# Designing a minibinder for a GatB/YqeY domain-containing protein

The target is a GatB/YqeY domain-containing protein from Alphaproteobacteria.

Target sequence: MLRDDINAALKEALKAQDKKRTGTLRLINAALKDRDIEQRGHGKDPLNDDELRALLAKMVKQREESAKIYDEGGRPELAAQEREEITYIQAFLPKQLSEADTRAAIAAVIAEIEAKGIKDMGRTMAVLKERHAGALDFGKASGWVKEALTAA

Starting binder: MSDEERLERLKRVAERLVREYSAEEAGDLFIAELRRERVSLLSPVGREAYRFFLQTVEEAEEAARQ

Predicted complex (target, then binder):
Amino acid sequence: MLRDDINAALKEALKAQDKKRTGTLRLINAALKDRDIEQRGHGKDPLNDDELRALLAKMVKQREESAKIYDEGGRPELAAQEREEITYIQAFLPKQLSEADTRAAIAAVIAEIEAKGIKDMGRTMAVLKERHAGALDFGKASGWVKEALTAA
Amino acid sequence: MSDEERLERLKRVAERLVREYSAEEAGDLFIAELRRERVSLLSPVGREAYRFFLQTVEEAEEAARQ
């Protein structure tokens, strides 16, 4: 269970007195607890591992956006702090696919489901999300899927 | 209320909770306050507010050791 891996990492960070890693791991747990409560309010089970990976990926994306804003705003120390937190979160995510690997994965899905055009975008994205949860930026991938479906 | 005003209010709430409660109790109460305010922990305001809360807890624990 990924939830257990995060909790174990928090215990190790506390033992090591690693304040920065501890702070990030506690924020992850707070966000997870908040999402578990939200899901219960809708009659759902606590987050499973795939949903947790999606939460972590969203946290990474938000930090990437903040780091870019901090760099553009002349705040490199804050950008560095955001990027350091990303490394702590990415320890629980699969290795991120490069653009080339993402495009290859898209092409493979299109071929497998015999997608013919833009009408198949939803089906294509659903399969990509099932196979690559936490390994891709699906905002960027949606654009590349659209390209692949319109070029075919 | 502006995001800056909300953040400053949430920082004051964090400081009060850390003074009045154990770290664990203060954490649960702070998350409840964020939820009451409809502030997501994934939002910029919620993330910064919770980070400030964690820093406040650490400072209080350091002060107690001295």

All structures and binding changes described here are computational predictions, not experimental observations.

## Round 1: Asp28→Trp/Glu58→Lys

In the starting binder, Asp28 formed a salt bridge with target Lys33, and Glu58 formed one with target Lys19. Predicted affinity fell when both were replaced. The variant could not be placed reliably on the target, probably because it gave up these charge pairs and put a positive side chain near Lys19.

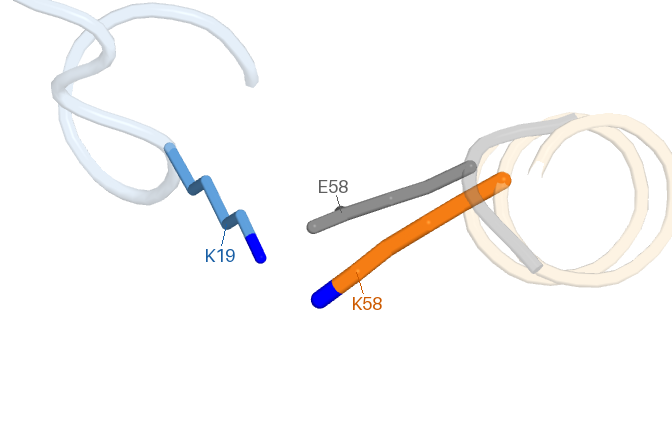
Glu58→Lys near target Lys19, with the old side chain in gray, the new one in orange and target residues in blue. These views use one predicted model apiece and draw its polar contacts as dashes; only those that persist from model to model count as bonds in the text.

## Round 2: Gly27→Ala/Glu37→Met

Neither of these residues in the binder's second helix made consistent contact with the target. The mutations were predicted to be harmless but brought no gain, so the starting design was kept. The binding mode was uncertain, though little change is plausible for positions outside the interface.

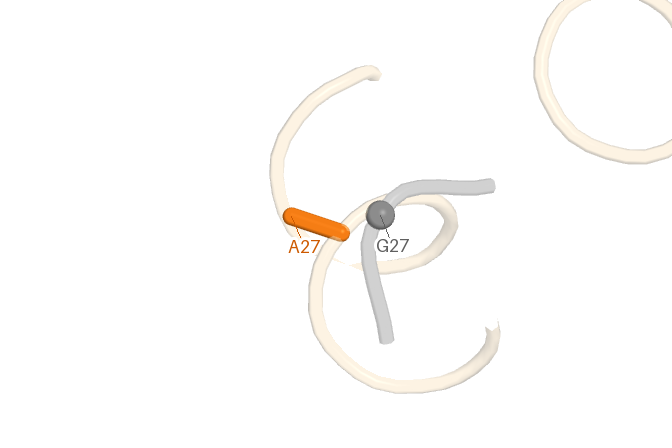
Gly27→Ala, with no target residue near enough to be drawn.

## Round 3: Leu41→Glu/Leu42→Ile/Glu58→Gln

In the binder's loop, Leu41 rested against target Ala30 and Ala31, while Leu42 lay against target Leu55 and Lys58 and hydrogen-bonded through its backbone to Gln62. Binder Glu58 paired with target Lys19. The result was a predicted loss. No dependable complex emerged, but placing a carboxylate on a nonpolar patch and neutralizing a salt bridge could both have been costly.

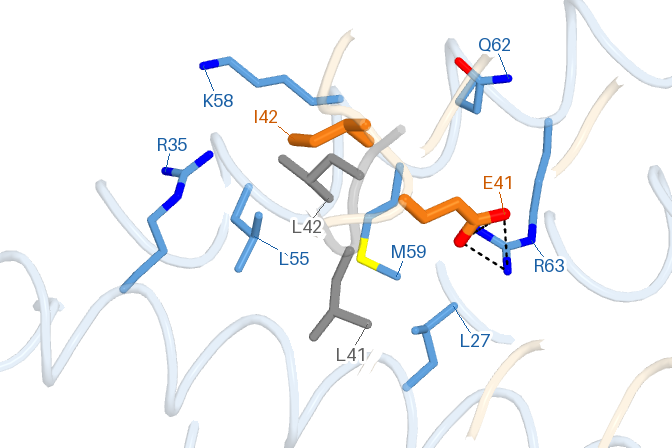
Leu41→Glu and Leu42→Ile, with target residues including Leu27, Leu55, Lys58, Met59 and Gln62.

## Round 4: Ile31→Phe/Arg35→Tyr/Glu62→Tyr

Binder Ile31 touched target Ala30, Arg35 paired with target Asp34 and leaned on Ile37, and Glu62 paired with target Lys19. Making all three aromatic was predicted to be harmful. The variant's position on the target was unclear. Rings may have fitted poorly here, and they could not reproduce the salt bridges.

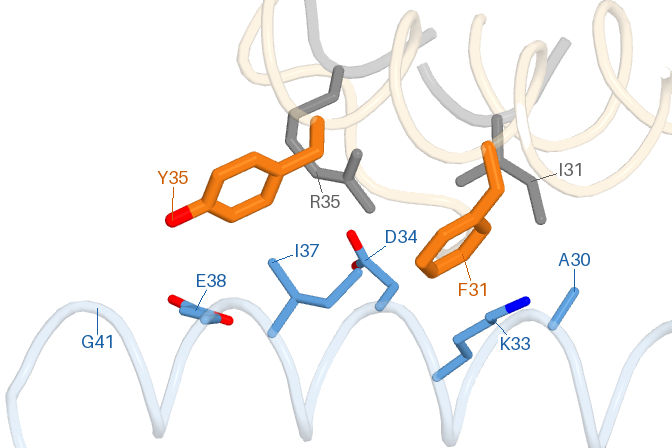
Ile31→Phe and Arg35→Tyr beside target Ala30, Lys33, Asp34, Ile37 and Glu38.

## Round 5: Glu37→Met/Leu41→Met/Arg47→Thr

Binder Glu37 had no lasting target contact, and Leu41 covered target Ala30 and Ala31. Arg47, in the third helix, touched target Leu27, hydrogen-bonded to Ser66 and paired with Glu82, but also pressed against the like-charged Arg63. This combination gave a large predicted gain and became the best design so far.

Met41 kept the alanine contacts and reached target Asp34, Thr47 hydrogen-bonded to target Gln62, and Met37 stayed off the interface. Binder Ile31 gained contact with target Lys33, while Leu42 lost its backbone hydrogen bond. A flexible methionine and relief of repulsion from Arg63 may both have helped, but neither was tested alone.

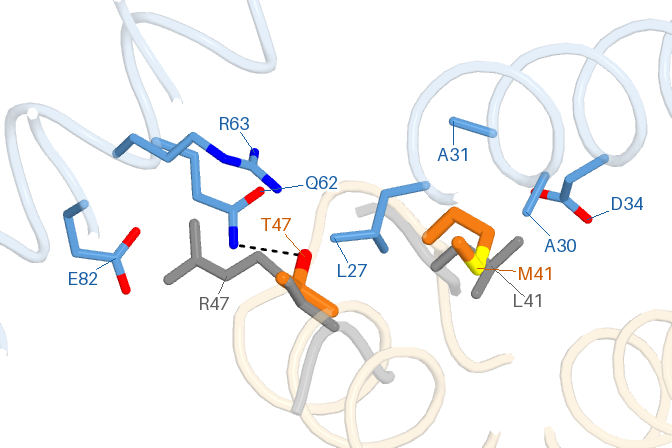
Leu41→Met and Arg47→Thr among target Leu27, Ala30, Ala31, Asp34, Gln62, Arg63 and Glu82.

## Round 6: Glu20→Arg/Pro44→Arg

Glu20, in the binder's first helix, made no regular target contact, and Pro44, at the start of the third, only grazed target Gln62. Predicted affinity rose sharply, and both mutations were carried forward. The arginines added no new contacts, so the interface did not explain the gain. A shift in overall charge or in the backbone near the loop might have contributed.

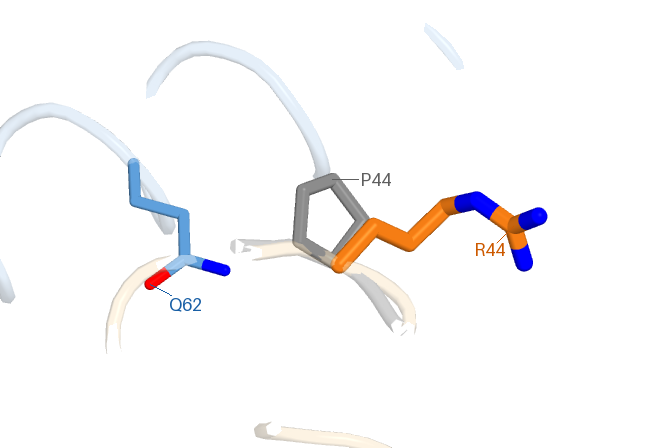
Pro44→Arg near target Gln62.

## Round 7: Asp28→Trp/Leu42→Val/Arg44→Gln

Binder Asp28 paired with target Lys33, and Arg44 brushed target Gln62. Leu42 lay against target Leu55 and Lys58, its backbone hydrogen bond to Gln62 now restored. The predicted effect was strongly negative.

Trp28 lay against target Lys33 and Ile37, and Gln44 made a backbone hydrogen bond to Gln62. Val42 touched only target Met59. The new contacts apparently did not make up for the lost salt bridge and the shorter reach at position 42.

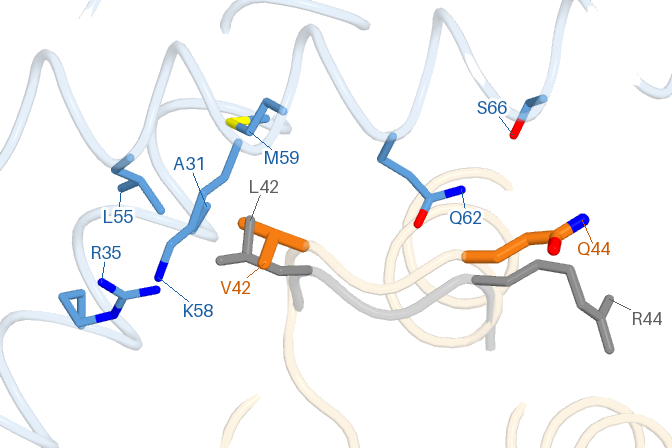
Leu42→Val and Arg44→Gln, with target residues including Leu55, Lys58, Met59, Gln62 and Ser66.

## Round 8: Val13→Ile/Glu15→Arg/Phe30→Leu

These residues in the binder's first two helices had no persistent contact with the target. The set was predicted to be helpful and joined the best design so far. None of the replacements engaged the target either, so any benefit was presumably indirect, perhaps through the binder's internal packing or charge.

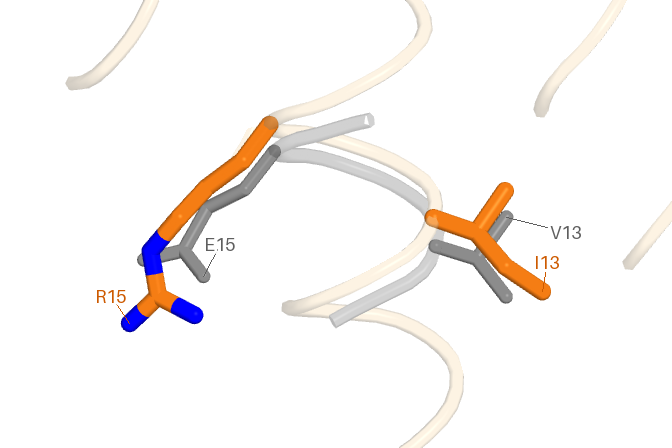
Val13→Ile and Glu15→Arg, with no target residue within drawing range.

## Round 9: Asp28→Gln/Arg51→Tyr/Glu58→Trp

Binder Asp28 and Glu58 paired with target Lys33 and Lys19, respectively. Arg51 touched target Leu27 and bridged Glu82 and Glu85, despite sitting near Arg63. A large predicted loss followed. The modelled complex was unreliable, plausibly because neutral side chains had replaced charge pairs across the whole interface.

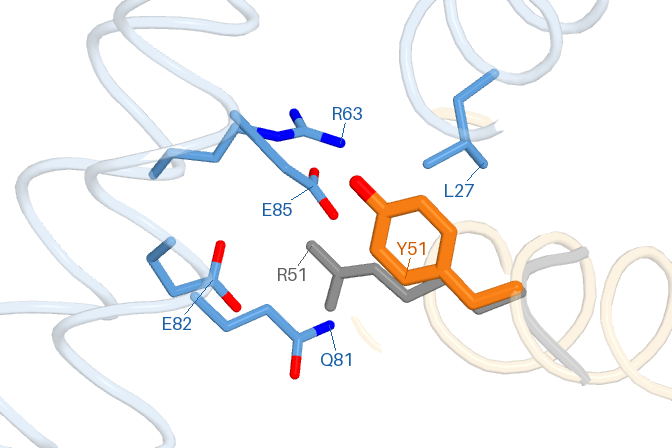
Arg51→Tyr, laid onto the earlier design's pose, near target Leu27, Arg63, Glu82 and Glu85.

## Round 10: Met41→Glu/Leu42→Thr

Binder Met41 covered target Ala30, Ala31 and Asp34, with a backbone hydrogen bond to Asp34. Leu42 contacted target Leu55, Lys58 and Met59, with a backbone hydrogen bond to Gln62. These mutations were expected to reduce affinity greatly. No clear binding mode was found. The loop probably needed nonpolar side chains, and Glu41 may also have been repelled by Asp34.

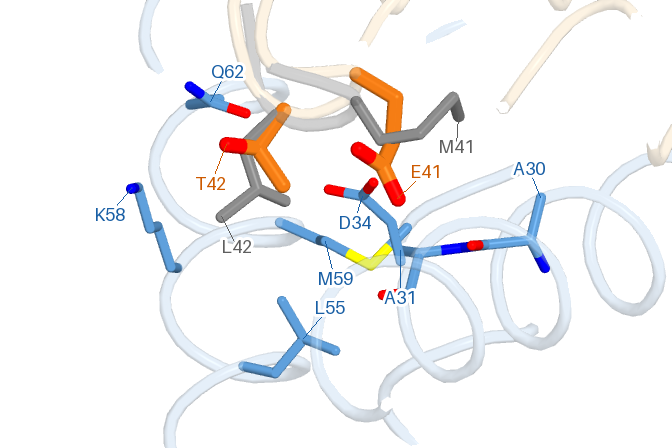
Met41→Glu and Leu42→Thr with target Ala30, Ala31, Asp34, Leu55, Lys58, Met59 and Gln62.

## Round 11: Ile31→Leu/Arg35→Lys/Ser40→Ala

Binder Ile31 sat against target Ala30, Lys33 and Asp34. Arg35 engaged both the side chain and backbone of Asp34 and lay along target Ile37 and Glu38, while Ser40 skimmed Asp34. Predicted affinity fell steeply.

Leu31 retained only Lys33, Lys35 hardly reached its partners, and Ala40 made no stable contact. Binder Met41 also lost its hydrogen bond to Asp34. Although the mutations were conservative, this site seemed to depend on exact shape and on arginine's ability to hydrogen-bond in several directions.

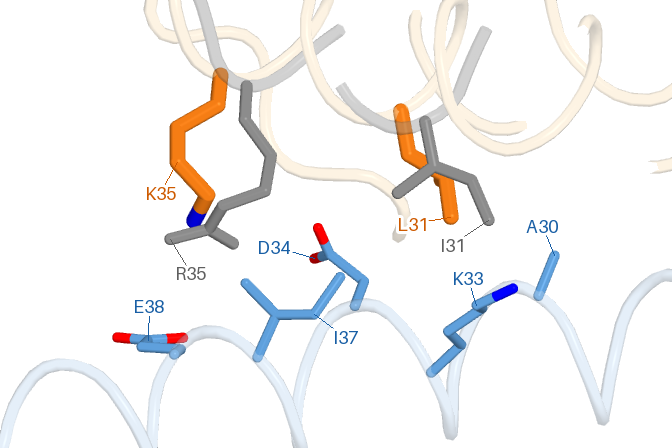
Ile31→Leu and Arg35→Lys facing target Ala30, Lys33, Asp34, Ile37 and Glu38.

## Round 12: Ile31→Met/Ser40→Tyr/Arg51→Ser

Binder Ile31 contacted target Ala30, Lys33 and Asp34, Ser40 lay at the edge of Asp34, and Arg51 bridged target Glu82 and Glu85. The combination was predicted to be very harmful. Its placement was too uncertain to assign contacts. Serine could not have replaced the salt bridges, and the other mutations may have disturbed the fit around Asp34.

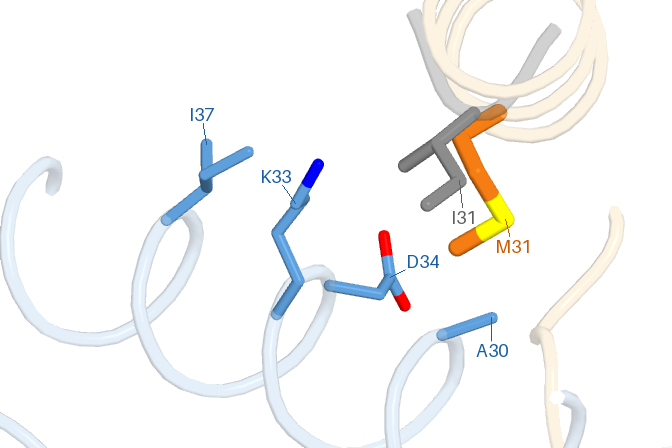
Ile31→Met near target Ala30, Lys33, Asp34 and Ile37.

## Round 13: Asp28→His/Leu42→Ile/Leu54→Asn

Binder Asp28 paired with target Lys33, Leu42 occupied the target's Leu55, Lys58 and Met59 patch, and Leu54 rested on target Arg26. The predicted effect was negative.

His28 touched Lys33 without a salt bridge. Ile42 kept the side-chain contacts but not the backbone hydrogen bond to target Gln62. Asn54 stayed against Arg26 and hydrogen-bonded to the backbone of target Gly23, which apparently did not offset those losses.

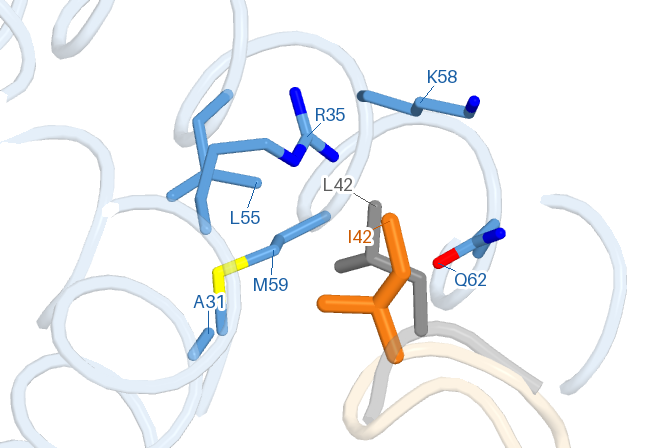
Leu42→Ile with target residues including Leu55, Lys58, Met59 and Gln62.

## Round 14: Ile31→Ala/Met41→Phe/Leu42→Phe

Binder Ile31 and Met41 shared the target surface around Ala30 and Asp34, and Leu42 met target Leu55, Lys58 and Met59. This round produced a large predicted loss.

Ala31 no longer held the target, Phe41 missed target Ala31, and neither phenylalanine kept its backbone hydrogen bond. Binder Arg35 lost its contacts with target Glu38 and the Asp34 backbone, and Arg51 left target Leu27. Shrinking one side chain while enlarging the loop residues may have shifted the whole binder.

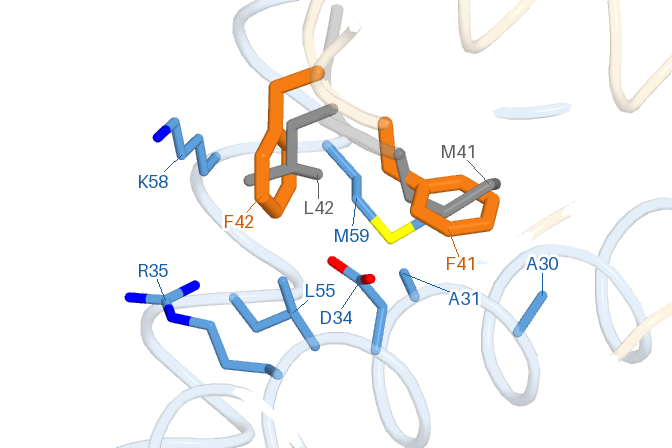
Met41→Phe and Leu42→Phe against target Ala30, Ala31, Asp34, Leu55, Lys58 and Met59.

## Round 15: Arg35→Asp/Leu54→Met

Binder Arg35 held target Asp34 and lay along Ile37 and Glu38, while Leu54 touched target Arg26. The pair was expected to reduce affinity substantially.

Asp35 placed a negative charge beside Asp34, turning attraction into likely repulsion. That probably outweighed any benefit from Met54 spreading over target Gly23, Arg26 and Leu27, or from binder Glu48 no longer sitting near target Glu82.

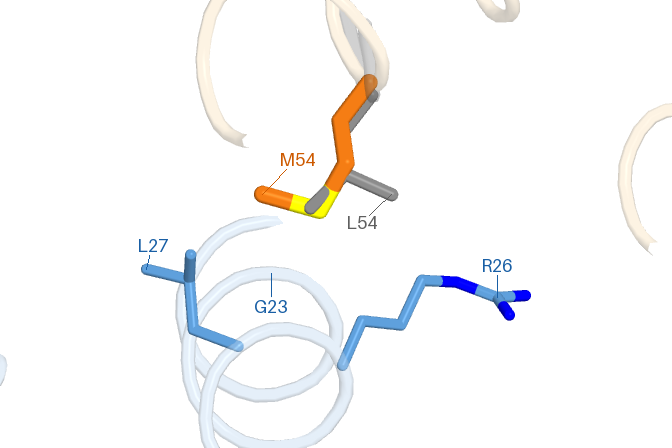
Leu54→Met beside target Gly23, Arg26 and Leu27.

## Round 16: Ile31→Asp/Arg51→Phe/Glu58→Leu

Binder Ile31 lay against target Ala30, Lys33 and Asp34, Arg51 paired with target Glu82 and Glu85, and Glu58 with target Lys19. Predicted affinity dropped markedly. The variant had no well-defined position on the target. Putting charge at a packing site and hydrophobic groups at the salt bridges likely mismatched each surface.

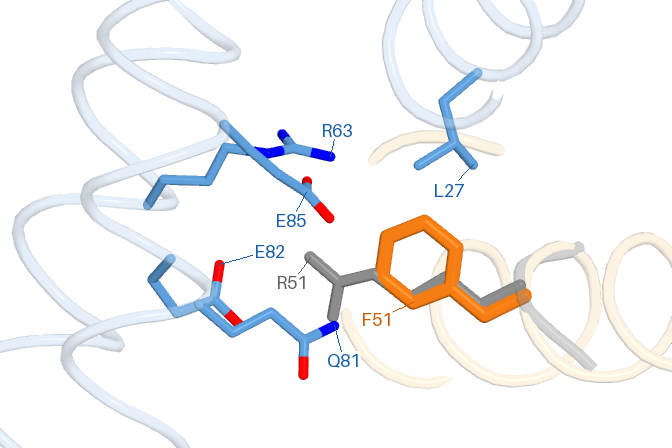
Arg51→Phe, superimposed on the earlier design's pose, with target Leu27, Arg63, Glu82 and Glu85.

## Round 17: Met41→Gly/Arg51→Leu

Binder Met41 covered target Ala30, Ala31 and Asp34, and Arg51 linked target Glu82 and Glu85 while touching Leu27. The predicted effect was again strongly negative. No trustworthy complex was obtained. Glycine presumably left the alanine patch uncovered and loosened the loop, while leucine offered the glutamates no countercharge.

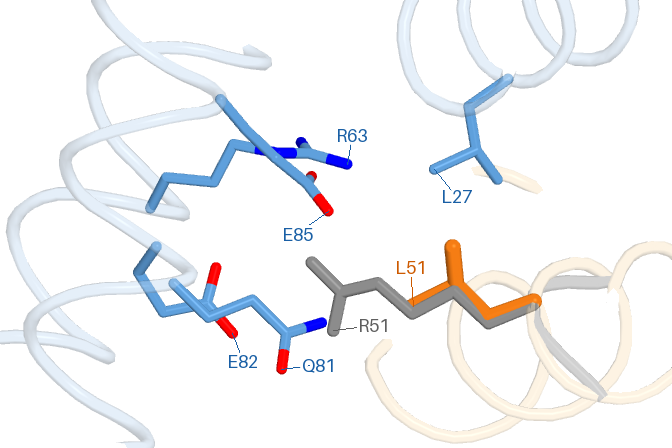
Arg51→Leu, placed on the earlier design's pose, among target Leu27, Arg63, Glu82 and Glu85.

## Round 18: Met41→Ile/Leu54→Met

Binder Met41 contacted target Ala30 and Ala31 and hydrogen-bonded through its backbone to Asp34, and Leu54 leaned on target Arg26. The swaps were predicted to be very harmful.

Ile41 kept the alanines but traded Asp34 for target Leu27, and Met54 touched target Gly23 and Arg26. Elsewhere, binder Ile31, Arg35 and Arg51 lost contact with target Lys33, Ile37 and Leu27, respectively. The branched isoleucine may have reseated the loop, although Met54 could share the responsibility.

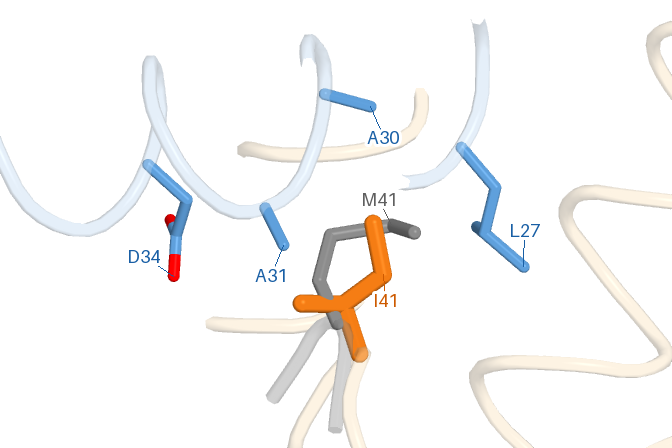
Met41→Ile with target Leu27, Ala30, Ala31 and Asp34.

## Round 19: Arg35→Ile/Arg51→Tyr/Glu58→Ala

Binder Arg35 formed a salt bridge with target Asp34, Arg51 with target Glu82 and Glu85, and Glu58 with target Lys19. Replacing them gave a large predicted loss. How the variant bound was unresolved, but the loss of these charge pairs was the likely cause.

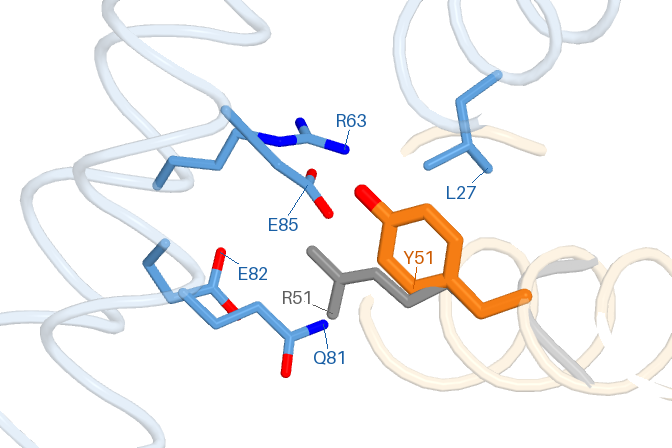
Arg51→Tyr, overlaid on the earlier design's pose, beside target Leu27, Arg63, Glu82 and Glu85.

## The final design

The best design overall came from round 8 and carried Val13→Ile/Glu15→Arg/Glu20→Arg/Phe30→Leu/Glu37→Met/Leu41→Met/Pro44→Arg/Arg47→Thr. It showed a large predicted gain over the start, and its interface was modelled with confidence.

Final binder: MSDEERLERLKRIARRLVRRYSAEEAGDLLIAELRRMRVSMLSRVGTEAYRFFLQTVEEAEEAARQ

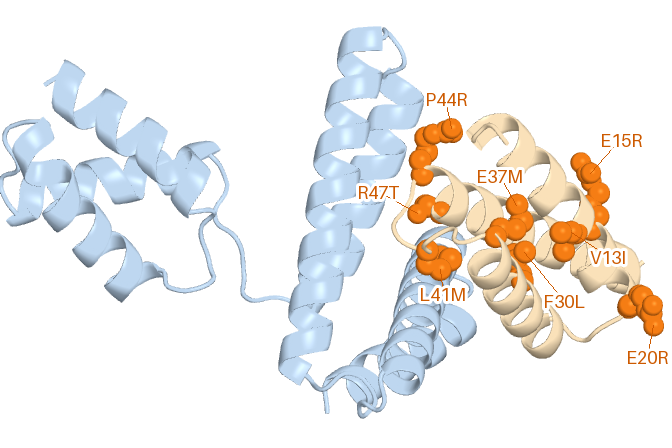
The final complex, with the target in pale blue, the binder in pale orange and side chains that differ from the start as orange spheres.

## What the predictions favor

The predictions favor a nonpolar center flanked by complementary charges. On the binder, that means Ile31 against target Ala30, Lys33 and Asp34, a flexible Met41 over Ala30 and Ala31, and Leu42 against Leu55, Lys58 and Met59, with the loop backbone bonded to Asp34 and Gln62. Binder Tyr50, never mutated, covered target Leu27 and Ala30, and Leu54 rested on Arg26. Around these, the predictions favor acids at binder positions 28 and 58 for target Lys33 and Lys19, and arginines at 35 for target Asp34 and at 51 for target Glu82 and Glu85.

A small, neutral residue at binder position 47, near target Arg63, accompanied a large predicted gain, though its hydrogen bond to Gln62 did not persist in the final design. Positions outside the interface also seem worth exploring. Because mutations always came in groups, individual preferences remain inferences. On that basis, the predictions argue against neutralizing or reversing these salt bridges, putting polar, aromatic or β-branched residues at binder positions 41 and 42, and assuming that conservative swaps at 31 and 35 are safe.